Fitting a nanobody to a Dyadobacter four-helix bundle

A phenylalanine sits in the loose tail that trails from the last helix of our target, a four-helix bundle protein from Dyadobacter. That tail, the end of the helix, the start of the chain and a nearby loop make up the site for a 115-residue nanobody. Every structure and binding effect here comes from computation, and none has been measured.

The target: MRLEDLQIYQMAMKLGEDVWQIISEWSYWDKEAFGKQLIRAADSIAANLAEGFGRYHLKDSLNFCYYSRGSLKETISWLTKACNRNLLSKEKFEELTQLCNTLSIKLNNYIKTLRVPNFTVNK

The starting nanobody: EVQLVESGGGLVQAGESLRLSCAASGSSGIIYAMGWYRQPPGKQREGVAAINIRDYTYYAESVKGRFAISKANAKNTVYLQMNSLRPEDTAVYYCKVWDDDGDYWGQGTQVTVSS

The predicted pose of the binder on its target:
């Protein structure tokens, strides 16, 4: 399995590109005050997945997946602020948050398979 | 939607071996892990072994050293080699798939180990 074949990586890369296209049209001031933080968070989702995928030890892979999940939450927060501040249309906001929500579900499903499964399940 | 086809169960004597297989089809995404659970008579379902997309393997303590999980690349098929079987291994064995959209279970296959 190659990193490039991992659907959550493909989705994270697409999210980063979508965010880049959006902020590229913003004013200099909006880019400096807001855009830099948004794109850093968005690109970190894929970057952390890549780092974890390159790690041999399961614990390291898990830690980077947790970092990726954190960056996803941060990205959602910045997108919400961008929409509230009229830097992002409601239509585009809904499109991007749908992608984020789908990615969040798939990322959590991936994370649970990197953990040691609880085979002594006492509910 | 993922469909699972299990095989390899049966009746064996203590000390013998069985090999279970489970083939998955119909995934529109990526299967992150495959594995086996079992339900002994009158007991709750418990984990046996799993293998994930990164080739990490997981075993219940009660089967370590006796059971081995493996997978066939590109076939979405998982195998459980069960060696040195004991009467307490008697259970319905279920295949489980962790797909990127959710979890799927097989119909179960009976393994009975007589003393």

Numbering runs sequentially along each chain, with no antibody scheme. The phenylalanine is the target's F119, and the nanobody's CDR2 and framework meet it while CDR1 and CDR3 lie against the helix. A script picks the edits, all in the nanobody, and each step is compared with the current lead, which at first is the starting design.

Does Y32P raise, lower or preserve predicted binding? It lowers it sharply. The nanobody's Y32, in CDR1, lays its ring against N109, Y110 and T113 on the target helix. With proline, the model finds no convincing way to dock the two proteins. Proline removes that broad ring and also constrains the backbone, and either could matter.

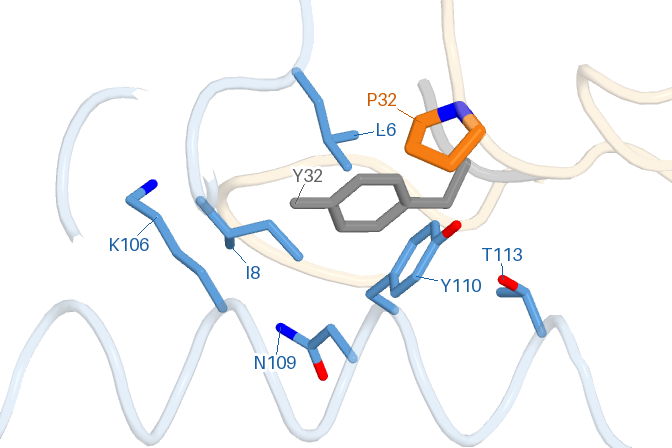
Y32P laid onto the earlier design's pose near target N109, Y110 and T113, with the old side chain gray, the new one orange and target residues blue. Each close-up shows one of several predicted models, with close polar atoms joined by dashes; the discussion ignores those that don't recur across predictions.

How does Y32T rate as a modification? Very harmful, the prediction says. Threonine keeps a hydroxyl and spares the backbone proline's constraint, yet the docking is again uncertain. It is probably too short to cover the patch of helix that tyrosine covers.

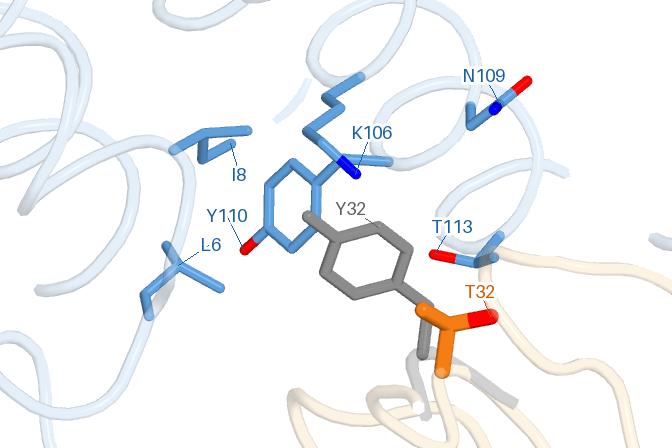
Y32T beside target N109, Y110 and T113.

Does Y58E compromise binding relative to the current lead? Yes, it is predicted to. The nanobody's Y58, in CDR2, touches the target's L58, R115, V116, P117 and F119, and hydrogen-bonds to the backbone of T113 and L114. Glutamate yields no reliable complex. Despite the arginine, these surroundings are mostly nonpolar, which likely makes them a poor home for a charge.

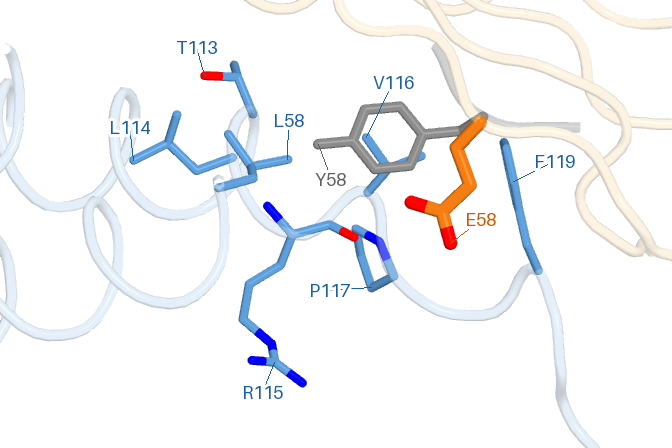
Y58E among target L58, V116, P117 and F119.

After Y58V, does predicted binding go down? Yes, it does. Valine is nonpolar, as are most of the target residues that surround the tyrosine, but the model cannot settle on a placement. A side chain this small presumably fails to bridge the target's L58 and its tail.

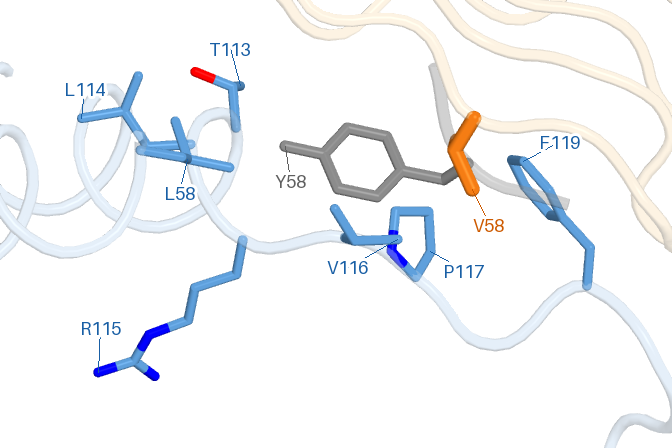
Y58V with target L58 and the stretch from T113 to P117.

Is Y58I a gain, a loss or a wash? A large predicted loss. Isoleucine offers one more carbon than valine and still gives no dependable docking, so there are no new contacts to explain why it fares worse. Together the two suggest that greasiness alone cannot replace a flat ring here.

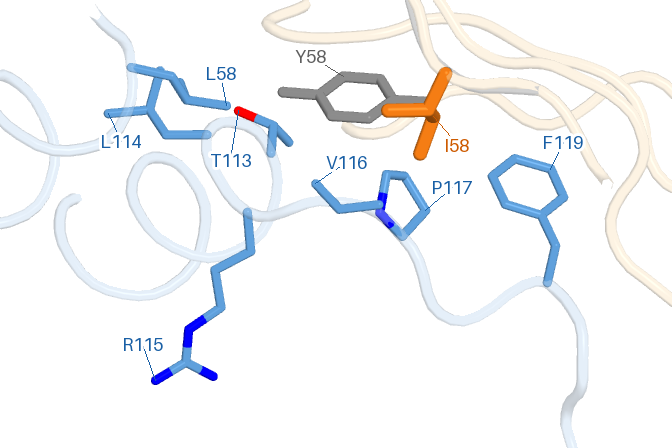
Y58I laid onto the earlier design's pose near target L58, V116 and P117.

Does Y32E raise, lower or preserve binding? It lowers it greatly in the model, which again cannot place the nanobody with confidence. A carboxylate might seem a good match for the target's nearby K106, but glutamate apparently cannot replace the ring's contact with N109, Y110 and T113.

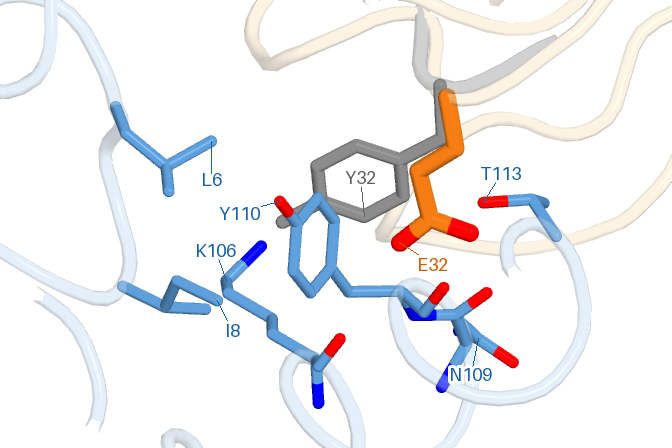
Y32E laid onto the earlier design's pose near target K106, N109, Y110 and T113.

How does Y58F rate? Highly beneficial, by prediction, and it becomes the current lead. Phenylalanine keeps the ring against the target's L58, R115, V116 and P117. The hydrogen bonds to the backbone of T113 and L114 go, and the F119 contact drops out of this model.

Losing hydrogen bonds can seem an odd route to improvement, but a buried hydroxyl has to give up water and then find well-aligned partners. This one may cost more than it returns. Given the glutamate, valine and isoleucine results, the ring looks like the useful part.

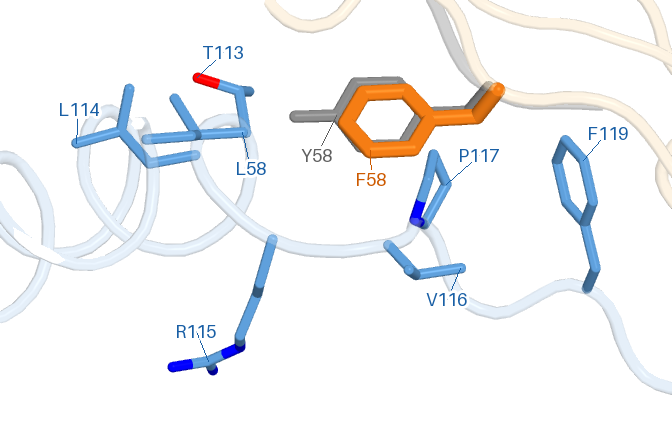
Y58F among target L58, R115, V116 and P117.

Does N52Q/Y56W compromise predicted binding? No, it is an improvement, and both CDR2 edits join the current lead. The nanobody's N52 hydrogen-bonds to the backbone of the target's T113, while the longer glutamine bonds to T113 and also nestles against it and L114. At nanobody position 56, tryptophan gives up a hydrogen bond to the backbone of the target's own Y56, keeps the contact with target L58 and adds L114.

Elsewhere, the nanobody's R54 gains a bond to the backbone of target G52, and its I30 leaves target M1. Closer packing at the helix end may explain the gain, but this step cannot divide the credit between the edits.

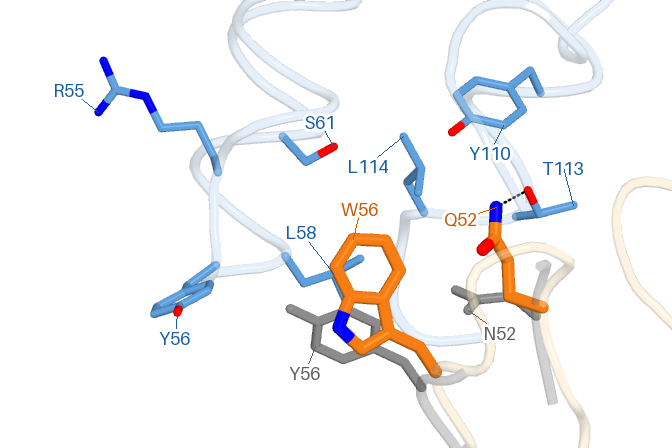
N52Q/Y56W with target Y56, L58, T113 and L114.

After Y32I/G102F, does binding go down? Yes, the prediction falls steeply, and no trustworthy complex emerges. In the current lead, the nanobody's Y32 hydrogen-bonds to the backbone of target K106 as well as covering its usual patch, while G102 in CDR3 only grazes target N109. Losing the tyrosine would fit the earlier results, but a bulky ring in place of glycine could also disturb the loop.

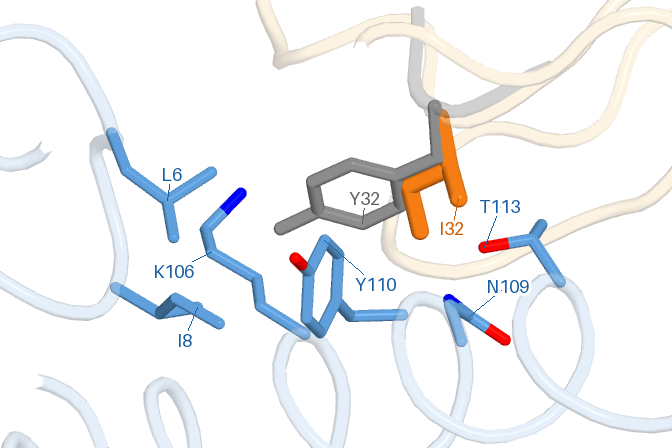
Y32I laid onto the earlier design's pose near target K106, N109, Y110 and T113.

Is I30Q a gain, a loss or a wash? A large predicted gain, and it is carried into the current lead. The isoleucine in CDR1 hardly reaches the target's D5 and Q7. Glutamine hydrogen-bonds to the backbone of both and rests against L6 and Q7, although the nanobody's R54 loses its bond to target G52. An amide can both donate and accept hydrogen bonds, which probably suits this accessible stretch of backbone.

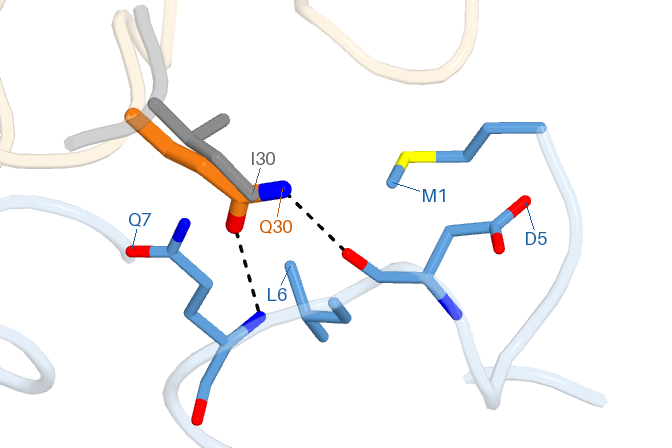
I30Q beside target M1, D5, L6 and Q7.

Does A33L raise, lower or preserve predicted binding? It preserves it, so the current lead keeps alanine. This CDR1 residue touches the target's T113, and leucine extends the contact to V116. The nanobody's R54 regains target G52 and its D101 pairs with target K106, while its D103 loses a salt bridge to target K112. There seems to be room for a larger side chain, but no net reward.

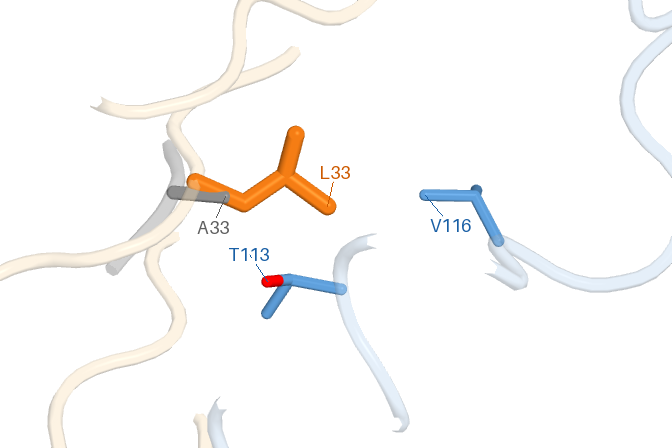
A33L with target T113 and V116.

How does R54F rate? Neutral, going by the prediction, and it is not kept. The arginine in CDR2 touches the target's M1 and F53 and hydrogen-bonds to S61 and the F53 backbone. Phenylalanine loses those bonds, keeps both packing partners and adds target L6 and Y110. The extra nonpolar contact plausibly makes up for the missing polar ones.

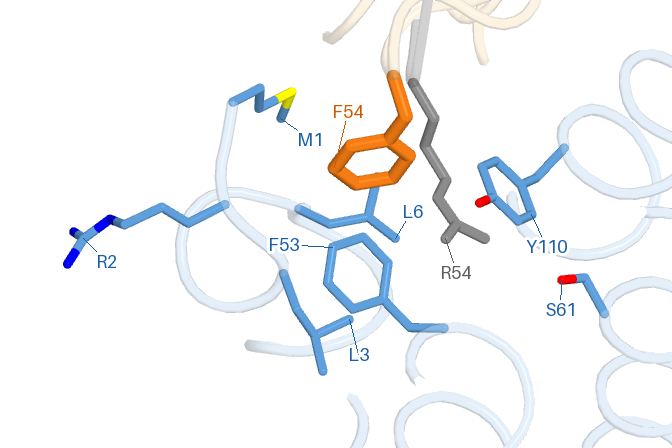
R54F among target M1, L6, F53, S61 and Y110.

Does D103L compromise binding relative to the current lead? No, it is predicted to match it, and the aspartate stays. This CDR3 residue forms a salt bridge with the target's K112, whereas leucine makes no lasting contact. The nanobody's R54 picks up target G52 and its F58 slips off target P117. The bridge may be worth little, as is common where water competes for both charges.

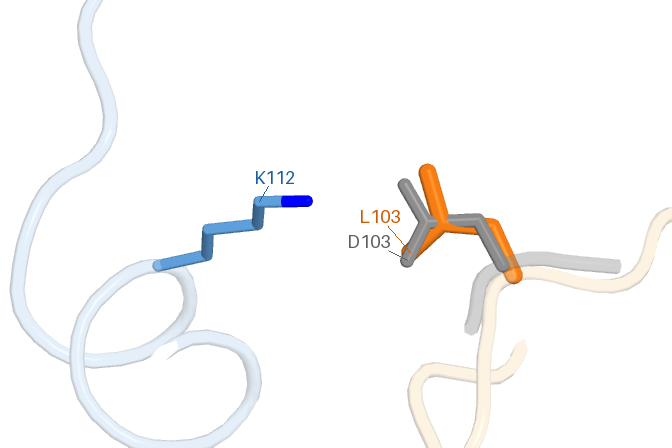
D103L beside target K112.

After Q30E/D100Y, does predicted binding go down? Yes, a long way. At nanobody position 30, glutamate still touches the target's L6 and Q7 and bonds to the Q7 backbone, but loses the bond to D5. In CDR3, tyrosine gives up D100's salt bridge with target K106, though it still touches that lysine, keeps the backbone bond to N109 and reaches Q7. The nanobody's D101 pairs with K106 instead, and its Y32 loses the bond to the K106 backbone.

Glutamate lacks the amide's donor and brings a negative charge near the target's D5, which could explain the drop. So could the changes around K106, and neither edit is tested alone.

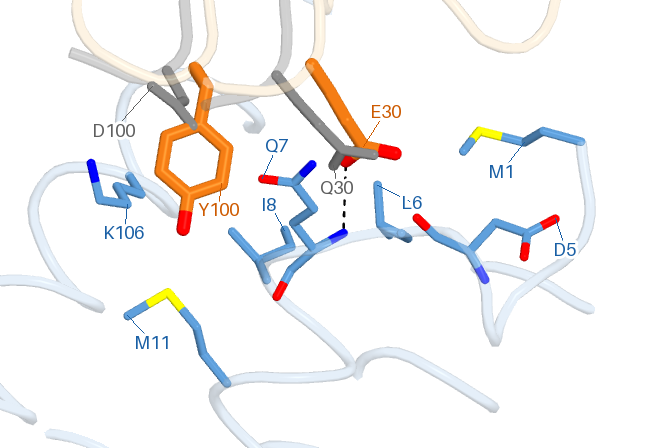
Q30E/D100Y with target D5, L6, Q7 and K106.

Is Q52V a gain, a loss or a wash? A large loss in the model. The glutamine touches and hydrogen-bonds to the target's T113, while valine meets only V116. Neighbors shift too: the nanobody's Y32 loses its bond to target K106 and its F58 loses target V116. New contacts from nanobody Q30, I53 and R54 to target M1, Y110 and R55, respectively, do not make up for it. A polar link to T113 seems to help seat the whole interface.

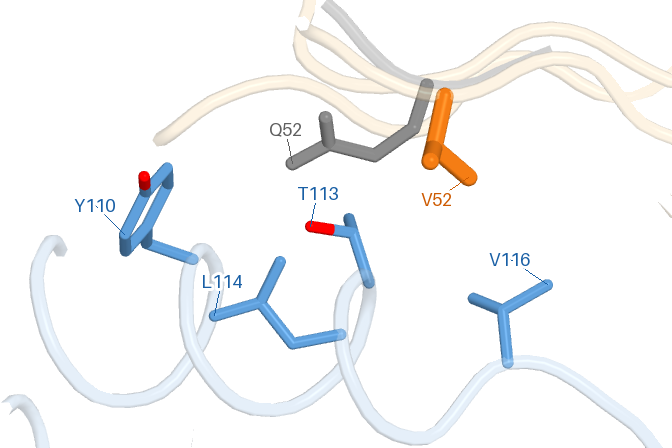
Q52V near target T113, L114 and V116.

Does D103N raise, lower or preserve predicted binding? It preserves it, and the current lead is unchanged. Asparagine keeps roughly the shape of aspartate without the charge, and has no stable hold on the target. The nanobody's Q52, R54 and W56 add contacts with target L114, G52 and H57, respectively, while its F58 loses target P117. As with leucine, the K112 salt bridge appears dispensable.

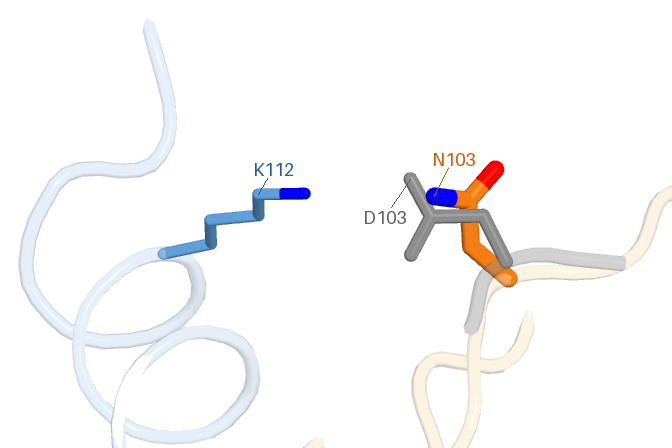
D103N beside target K112.

How does W56Y rate? Neutral, most likely, as the computed binding is about level, and tryptophan stays. Both rings lean on the target's L58, and tyrosine restores the hydrogen bond to the backbone of target Y56. Since this undoes half of N52Q/Y56W at no evident cost, glutamine is the likelier source of that gain, though the test comes with Q30 already in place.

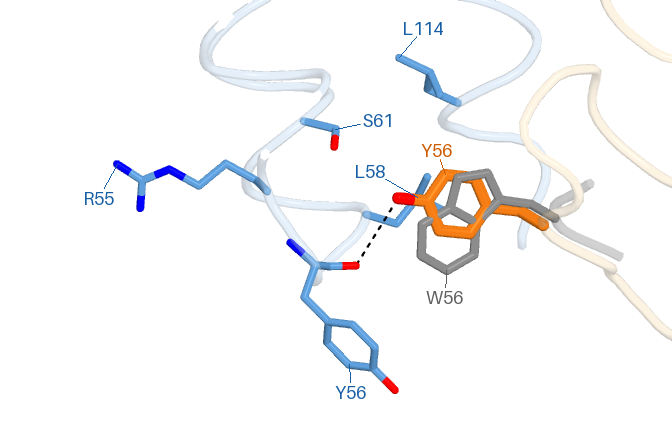
W56Y with target R55, Y56 and L58.

The best design overall carries I30Q/N52Q/Y56W/Y58F. It has a confidently modelled interface and is predicted to bind far better than the start.

Its sequence: EVQLVESGGGLVQAGESLRLSCAASGSSGQIYAMGWYRQPPGKQREGVAAIQIRDWTFYAESVKGRFAISKANAKNTVYLQMNSLRPEDTAVYYCKVWDDDGDYWGQGTQVTVSS

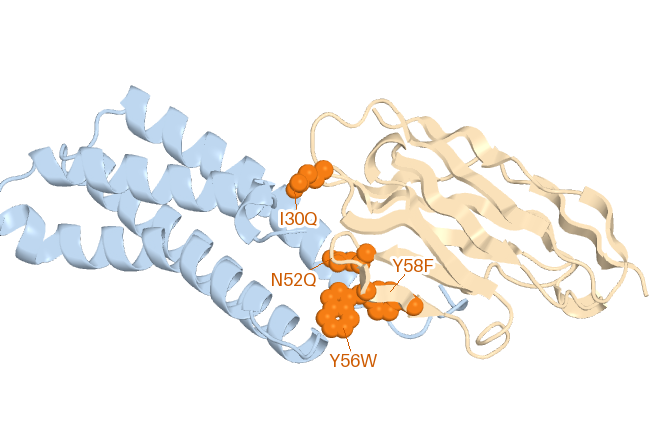
The whole final complex, with the target pale blue, the nanobody pale orange and the side chains that differ from the start as orange spheres.

So what does this target want? The predictions favor two aromatic anchors on the nanobody: tyrosine at 32 against the target's N109, Y110 and T113, and phenylalanine at 58 between the target's L58 and its tail, where the final model again includes F119. They also favor two glutamines, one at 30 to bond with the backbone of target D5 and Q7, and one at 52 to hold target T113.

Other nanobody positions look more forgiving. Alanine or leucine serves at 33, arginine or phenylalanine at 54, and tyrosine or tryptophan at 56, while 103 needs no charge. The predictions argue against nonaromatic replacements at 32 or 58, valine at 52, and glutamate at 30 combined with tyrosine at 100.